# Designing a minibinder against an allene oxide cyclase barrel-like protein

The target is an allene oxide cyclase barrel-like domain-containing protein from the bacterial candidate phyla, and the sequence shown may be just one domain of it.

Target sequence: MREVVFALEFRGAAGPVPGSPSERQARSTAPSQTLSPVLGGDGVRARVEPVEGERAVLQSRVERFGDGSFVEDGTIAYGSAGSVTFETLGRGWVGPAPVPGWVVGGVVWTITRGDGAFTGARGIITSNFTVGADGVVIDDHVARLYLP

The site consists mostly of β-strands, which offer hydrophobic patches, polar side chains and exposed backbone. The binder, a 73-residue miniprotein, meets it through its first and third helices and its N-terminal loop.

Starting binder: MEIEFNINFSPEDDFIFSRRALNLLMILEILLSEGKITKEQYREAVKELFKKYKNPKVKRQLRAILKFYEEMQ

Modelled complex:
Amino acid sequence: MREVVFALEFRGAAGPVPGSPSERQARSTAPSQTLSPVLGGDGVRARVEPVEGERAVLQSRVERFGDGSFVEDGTIAYGSAGSVTFETLGRGWVGPAPVPGWVVGGVVWTITRGDGAFTGARGIITSNFTVGADGVVIDDHVARLYLP
Amino acid sequence: MEIEFNINFSPEDDFIFSRRALNLLMILEILLSEGKITKEQYREAVKELFKKYKNPKVKRQLRAILKFYEEMQ
């Protein structure tokens, strides 16, 4: 079992699904990045730096339940290396941000399928995100995956 | 660009950090697995996460992550 760990900041947009008022769809991308942990007396910090490489592309569908909870499923293509398909572990949560019309939230995904270099992948991706009033998404991921 | 994950925060930060807790736990798991923090440092940081958060929905998400990796061994 081989562990693959990375952090990526996705940026993109989310919008309505025609004919489905409880659903949204989203597409976002992230550049190649490294994460460098910094330990100090006041806690743990992360330094995220762009590096040369291909972009990741996320496409997803979100179903909101009206109480601030949601589920999400989708795919992430990690350049030409391969892709993963994911679903939500439990439910995600979203609530109002301090900026009027914006929301913040988080969700945990499990990997249900992988392709290419991610064939047979298992693991967790966490997403902590903001969505602006116009649908602009900023989405910070941390992934810890296991490959056969 | 520098992103700061600070696990020492006041109760007034609970709403904002309840949306970041998932990534903080994952970073701690990664640091432990790579030997960059000790098991004692990890335990203390996780204890502080659960002590500081008030939202039971976020705590349930954190427990689900911990359970997932325990089951993978």
């Amino acid at each position: 079992m081989r562990e693959v760990v990375f952090a990526l900041e996705f940026r993109g947009a989310a919008g309505p699904v025609p004919g489905s008022p409880s659903e949204r769809q989203a597409r976002s991308t992230a550049p190649s990045q490294t994460l460098s942990p910094v330990l100090g007396g006041d806690g743990v910090r992360a330094r995220v730096e762009p590096v040369e490489g291909e972009r990741a592309v996320l496409q997803s569908r979100v179903e909101r339940f009206g109480d601030g909870s949601f589920v999400e499923d989708g795919t992430i293509a990690y350049g030409s290396a391969g892709s993963v398909t994911f679903e939500t572990l439990g439910r995600g949560w979203v609530g109002p941000a301090p900026v009027p019309g914006w929301v913040v939230g988080g969700v945990v995904w499990t990997i249900t399928r992988g392709d290419g270099a991610f064939t047979g992948a298992r693991g967790i991706i966490t997403s902590n995100f903001t969505v602006g009033a116009d649908g602009v998404v900023i989405d910070d991921h941390v992934a810890r995956l296991y490959l056969p | 660009m520098e992103i700061e994950f600070n696990i020492n925060f006041s109760p007034e930060d609970d709403f904002i950090f309840s949306r970041r807790a998932l990534n903080l736990l994952m970073i701690l798991e990664i640091l432990l697995s790579e030997g960059k923090i000790t098991k004692e440092q990890y335990r203390e940081a996780v204890k502080e996460l659960f002590k500081k958060y008030k939202n039971p929905k976020v705590k349930r998400q954190l427990r689900a992550i911990l359970k997932f990796y325990e089951e993978m061994q």

All structures here are computer models, and every effect on binding is a prediction from those models, with nothing measured. Each mutant is built on and compared with the template, meaning the best design so far. Substitutions always refer to the binder.

## F15L, R20T and L22Y

What follows from changing three residues of the first helix to give F15L, R20T and L22Y? The mutant is a far poorer predicted binder, with no reliable placement on the target. In the template, F15 rests on target P96 and V104, R20 grazes target N128, and L22 lies against target G106, V107, V108 and T126. Leucine offers less surface than phenylalanine, and tyrosine may crowd the strands, but the effects cannot be separated.

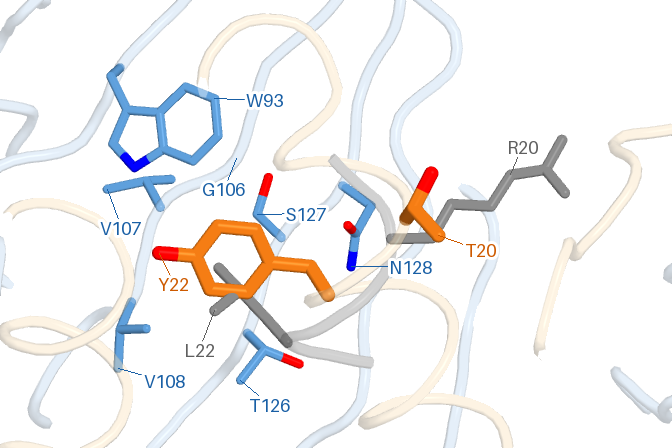
Binder L22Y and R20T near target G106, V108, T126 and N128, with old side chains gray, new ones orange and target residues blue. Here and below, any dashes link polar atoms that lie close in one sampled model; the description keeps to bonds found in a majority of the models.

## E2L and Q61M

How do E2L and Q61M, two swaps from polar to hydrophobic, fare? Predicted binding is sharply reduced. Binder E2, in the N-terminal loop, forms salt bridges with target R45 and R47. Q61, in the third helix, hydrogen bonds to the backbone of target R91 and leans on W93. Neither replacement can reproduce those polar interactions, and either loss could explain why the mutant finds no dependable pose.

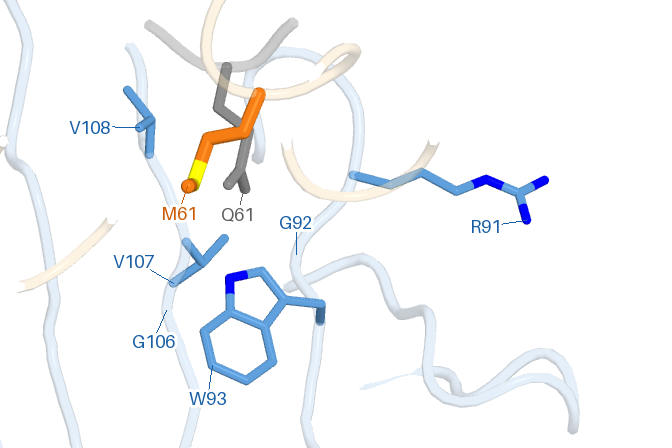
Binder Q61M beside target R91, G92 and W93.

## M72W

What does M72W do near the binder's C-terminus? It is computed to be strongly unfavorable, leaving the complex poorly defined. The template's methionine sits against target Y146. Tryptophan can pair well with tyrosine, but its broad, rigid ring may not fit where a flexible chain does.

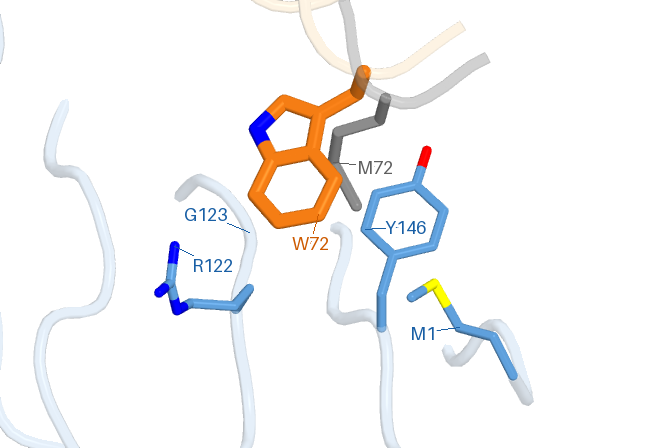
Binder M72W with target R122, G123 and Y146.

## M26I

How does M26I, which keeps a hydrophobic residue in the first helix, compare? It gives a much poorer predicted binder with no trustworthy pose. M26 reaches across target I124, T126, V142, A143 and R144. Isoleucine branches right beside the backbone, so its shape may suit this closely packed spot less well.

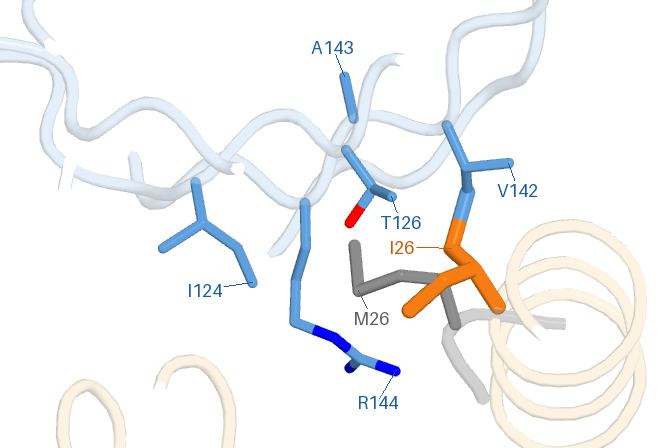
Binder M26I facing target I124, T126, V142 and R144.

## E4Q and I30P

What is the effect of E4Q together with I30P? Predicted binding is greatly reduced, and the binder no longer docks convincingly. Its loop residue E4 lies against target R45, and I30 touches target V5. Glutamine removes a negative charge near an arginine, while proline tends to break helices. The proline is the likelier cause, though it is not tested alone.

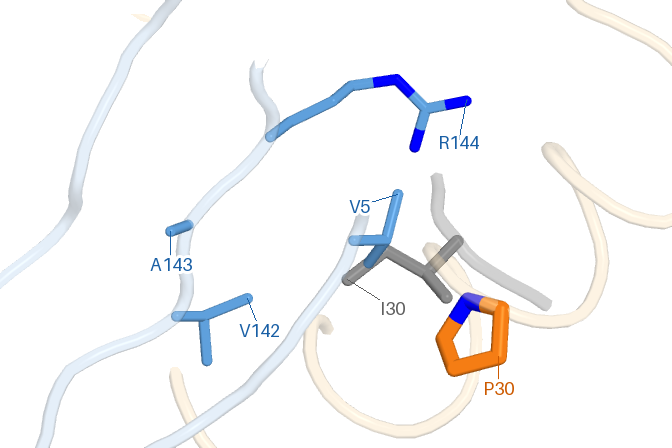
Binder I30P near target V5, V142 and R144.

## E29D

What happens when E29D shortens an acidic side chain in the first helix? The substitution is computed to be highly unfavorable, and the binding mode becomes uncertain. Binder E29 both lies along target R144 and forms a salt bridge with it. Aspartate keeps the charge but has less reach and favors helices less, either of which might matter.

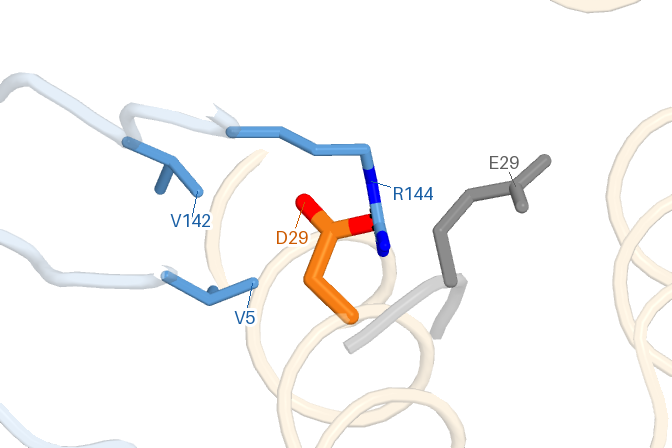
Binder E29D next to target R144, V5 and V142.

## A64I

How does A64I, a larger side chain in the third helix, perform? Predicted binding is improved, and this mutant becomes the template. Both alanine and isoleucine touch target L89, but isoleucine presumably covers that hydrophobic surface more fully. Elsewhere, binder R20 settles against target N128, while F15 leaves target P96 and R19 loses its backbone hydrogen bond to N128.

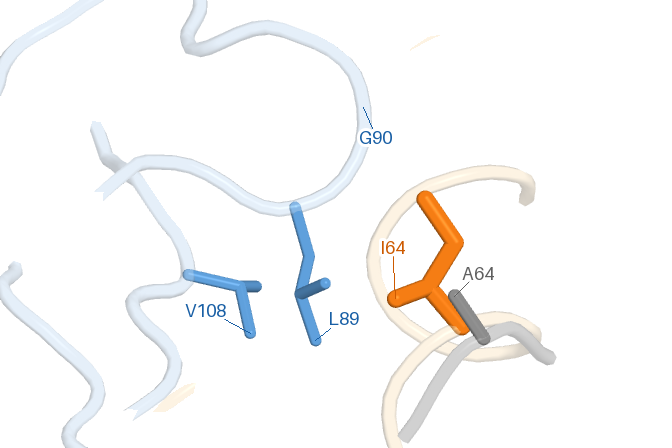
Binder A64I with target L89, G90 and V108.

## N8A, L22Y and Q61I

What comes of combining N8A, L22Y and Q61I? The result is a far poorer predicted binder whose position cannot be trusted. Binder N8 only brushes target D42. L22 fits against target G106, V107, T126 and N128, and Q61 hydrogen bonds to the backbone of target R91 and G106. Isoleucine cannot make those bonds and tyrosine adds bulk, so both are plausible causes.

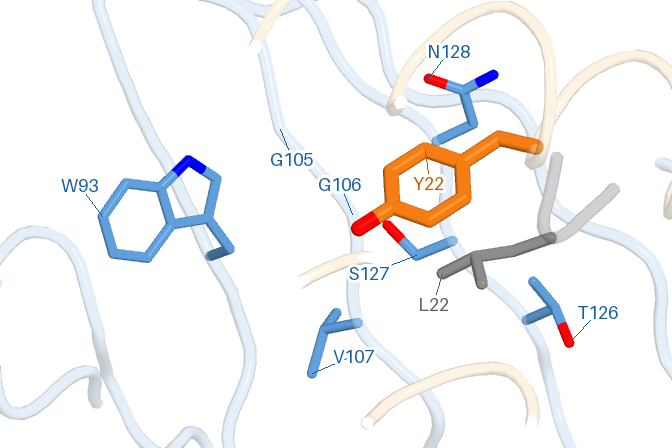
Binder L22Y over target G106, V107, T126 and N128.

## L22F and I64F

How does the interface respond to L22F and I64F? Predicted binding is heavily reduced, with no settled pose. Binder L22 lies close to the strand around target G106, and I64 meets target L89. Phenylalanine keeps both positions hydrophobic, which suggests that ring size or shape is the problem at one or both.

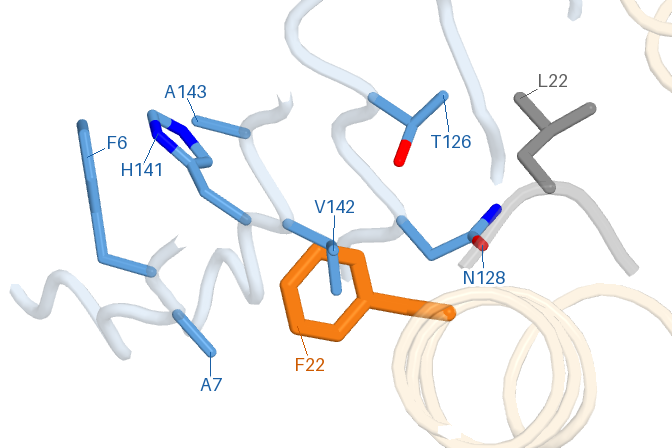
Binder L22F, with the mutant laid onto the earlier design's pose, shown with target T126, N128, H141 and V142.

## R19Q

What does R19Q, which removes a charge from the first helix, do? It is computed to be very unfavorable in this template, and the complex is no longer modelled reliably. Binder R19 has no consistent contact with the target at this stage, so the contacts do not explain the result.

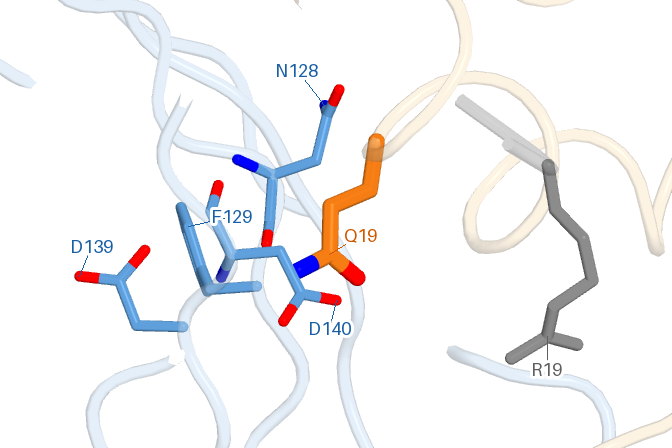
Binder R19Q, with the mutant laid onto the earlier design's pose, near target N128, F129, D139 and D140.

## M26N

How does M26N, a small polar residue at the center of the interface, fare? This mutant is a much poorer predicted binder and lacks a credible pose. Binder M26 still spans target I124, T126 and V142 through R144. Asparagine gives up much of that nonpolar surface, and in this setting its amide may be unable to reach compensating partners.

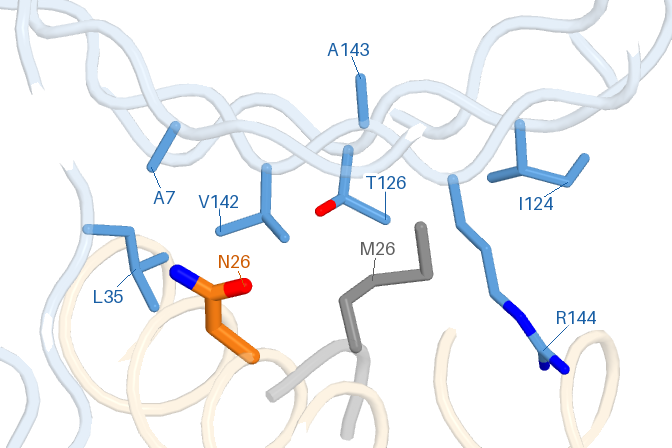
Binder M26N, with the mutant laid onto the earlier design's pose, among target I124, T126, V142 and R144.

## K57F

What results when K57F puts an aromatic ring in the third helix? Predicted binding is markedly reduced, and the binder's placement is left in doubt. K57 lies against target W93. Lysine can rest its long chain on a tryptophan ring while keeping its charge in water, an arrangement phenylalanine probably cannot copy.

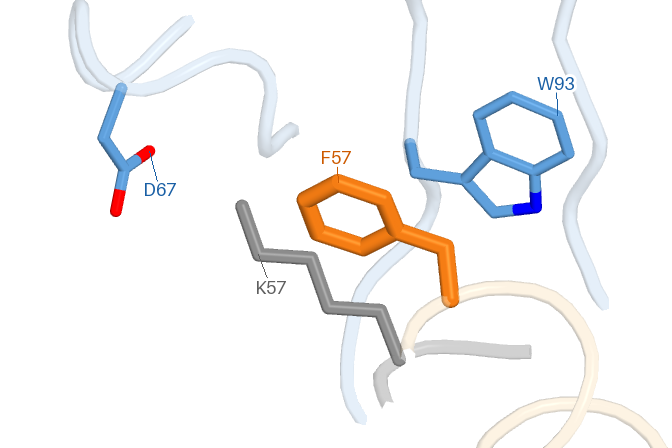
Binder K57F beside target W93 and D67.

## I3S and L31F

How do I3S and L31F work as a pair? They give a better predicted binder, which becomes the template. In the first helix, L31 touches only target P37, whereas F31 spreads over target L35, S36, P37, V44 and A46. In the loop, I3 has no lasting contact and S3 just skims target E9 and V48. Binder K36 also reaches target P37, and R19 regains its backbone hydrogen bond to target N128. The ring's wider coverage is the likely benefit, although neither substitution is isolated.

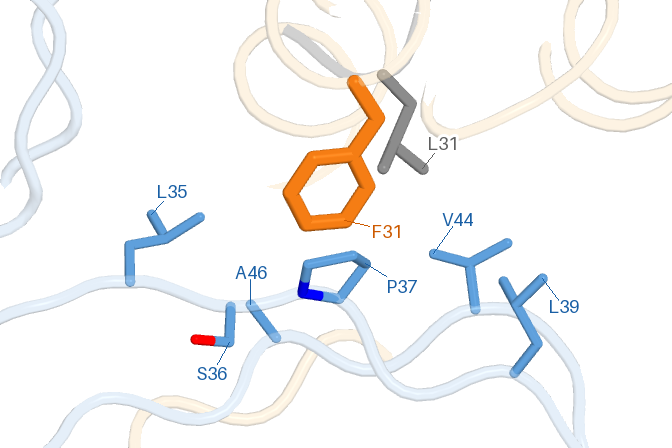
Binder L31F against target L35, S36, P37, V44 and A46.

## F17M and I64L

What do F17M and I64L change? Predicted binding is essentially unchanged, so the template keeps F17 and I64. Binder position 17, in the first helix, makes no regular target contact with either residue. Leucine at 64 meets target L89 just as isoleucine does, suggesting that either medium-sized aliphatic side chain serves.

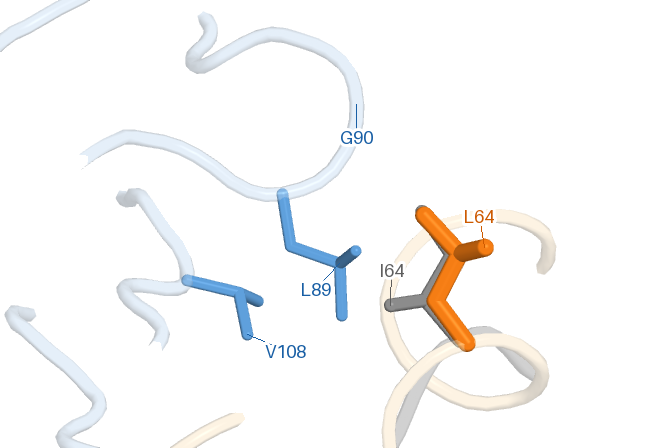
Binder I64L with target L89, G90 and V108.

## N23H and S33H

What is the effect of two histidines in the first helix, N23H and S33H? The pair is computed to be strongly unfavorable, and no clear pose emerges. Binder N23 hydrogen bonds to target T126 and the backbone of D140, bonds through its own backbone to N128, and nestles against V142. Binder S33 hydrogen bonds to target E3. Histidine can also form such bonds, but its larger ring may upset the geometry at either position.

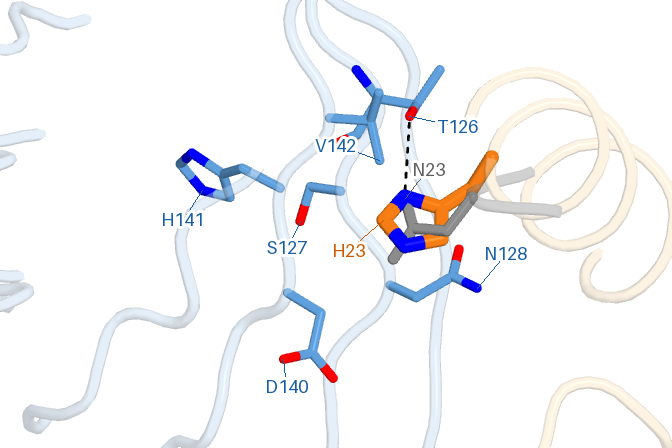
Binder N23H among target T126, N128, D140 and V142.

## F5W, L22E and K57V

How does the mutant carrying F5W, L22E and K57V compare? It is a far poorer predicted binder, without a reliable binding mode. Binder F5 touches target A46, L22 covers target G106, V107, T126 and N128, and K57 lies on target W93 while hydrogen bonding to the backbone of D67. Burying a charge at 22 could be costly, but tryptophan's bulk or valine's short reach could also contribute.

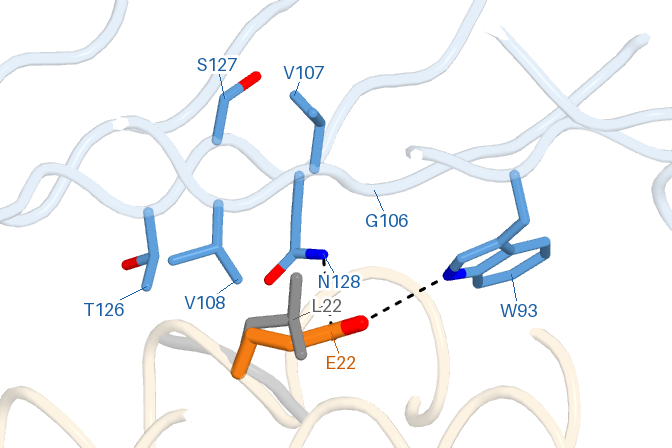
Binder L22E facing target G106, V107, T126 and N128.

## R19Q, M26N and I27A

What happens when R19Q, M26N and I27A are made together in the first helix? Predicted binding is greatly improved, and the mutant becomes the template. Binder Q19 keeps the arginine's contact with target V104 and its backbone bond to N128, and adds a hydrogen bond to the backbone of target G105. N26 gives up methionine's broad packing but hydrogen bonds to target T126 and the backbone of V142. I27 touches target L35, A46 and V142, while A27 retains only L35.

The binder also shifts. N23 now presses on target T126, L24 meets target R45, and S33 hydrogen bonds to target R144. Lost are the contact of binder N6 with R45, the salt bridge of E29 with R144, and the bond of Y69 to the target's I124 backbone.

R19Q and M26N are each computed to be unfavorable alone in an earlier template, so context matters. Smaller side chains may let the helix reseat and bring its amides within bonding distance. I27A cannot take sole credit, since this template also carries I3S and L31F.

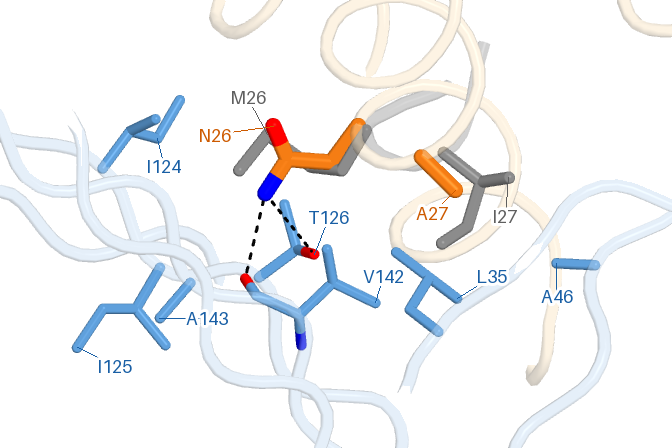
Binder M26N and I27A with target L35, A46, T126 and V142.

## The resulting design

The best design overall carries I3S, R19Q, M26N, I27A, L31F and A64I. It is a far better predicted binder than the starting design, and its interface is modelled with confidence.

Final binder: MESEFNINFSPEDDFIFSQRALNLLNALEIFLSEGKITKEQYREAVKELFKKYKNPKVKRQLRIILKFYEEMQ

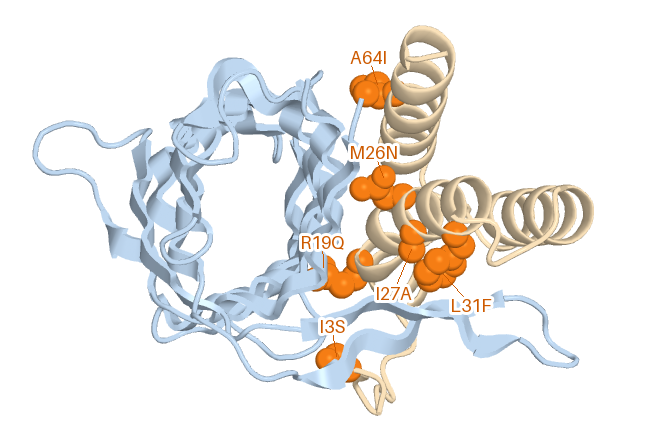
The final complex, with the target pale blue, the binder pale orange and side chains that differ from the start as orange spheres.

## What this target wants from a binder

The predictions favor a first helix that presents amides to the target's strands: Q19 at target G105 and N128, N23 at T126 and D140, and N26 at T126 and V142. Q19 and N26 are favored only as part of a set, alongside a small A27 in a design that already has S3 and F31.

Hydrophobic residues surround this polar center. The models favor leucine at binder position 22 over target G106 and V107, phenylalanine at 31 on the patch from target L35 to A46, and isoleucine or leucine at 64 against target L89. In the third helix, K57 and Q61 meet target W93, with Q61 also bonding to nearby backbone, while I65, F68, Y69 and M72 cover the surface around target I124 and Y146.

The predictions disfavor tryptophan at binder position 72, phenylalanine at 57 and, in the starting design, isoleucine at 26 or aspartate at 29. Less certainly, because they appear only in combinations, they argue against rings or charge at 22, histidine at 23 or 33, proline at 30, nonpolar residues at 61 and phenylalanine at 64.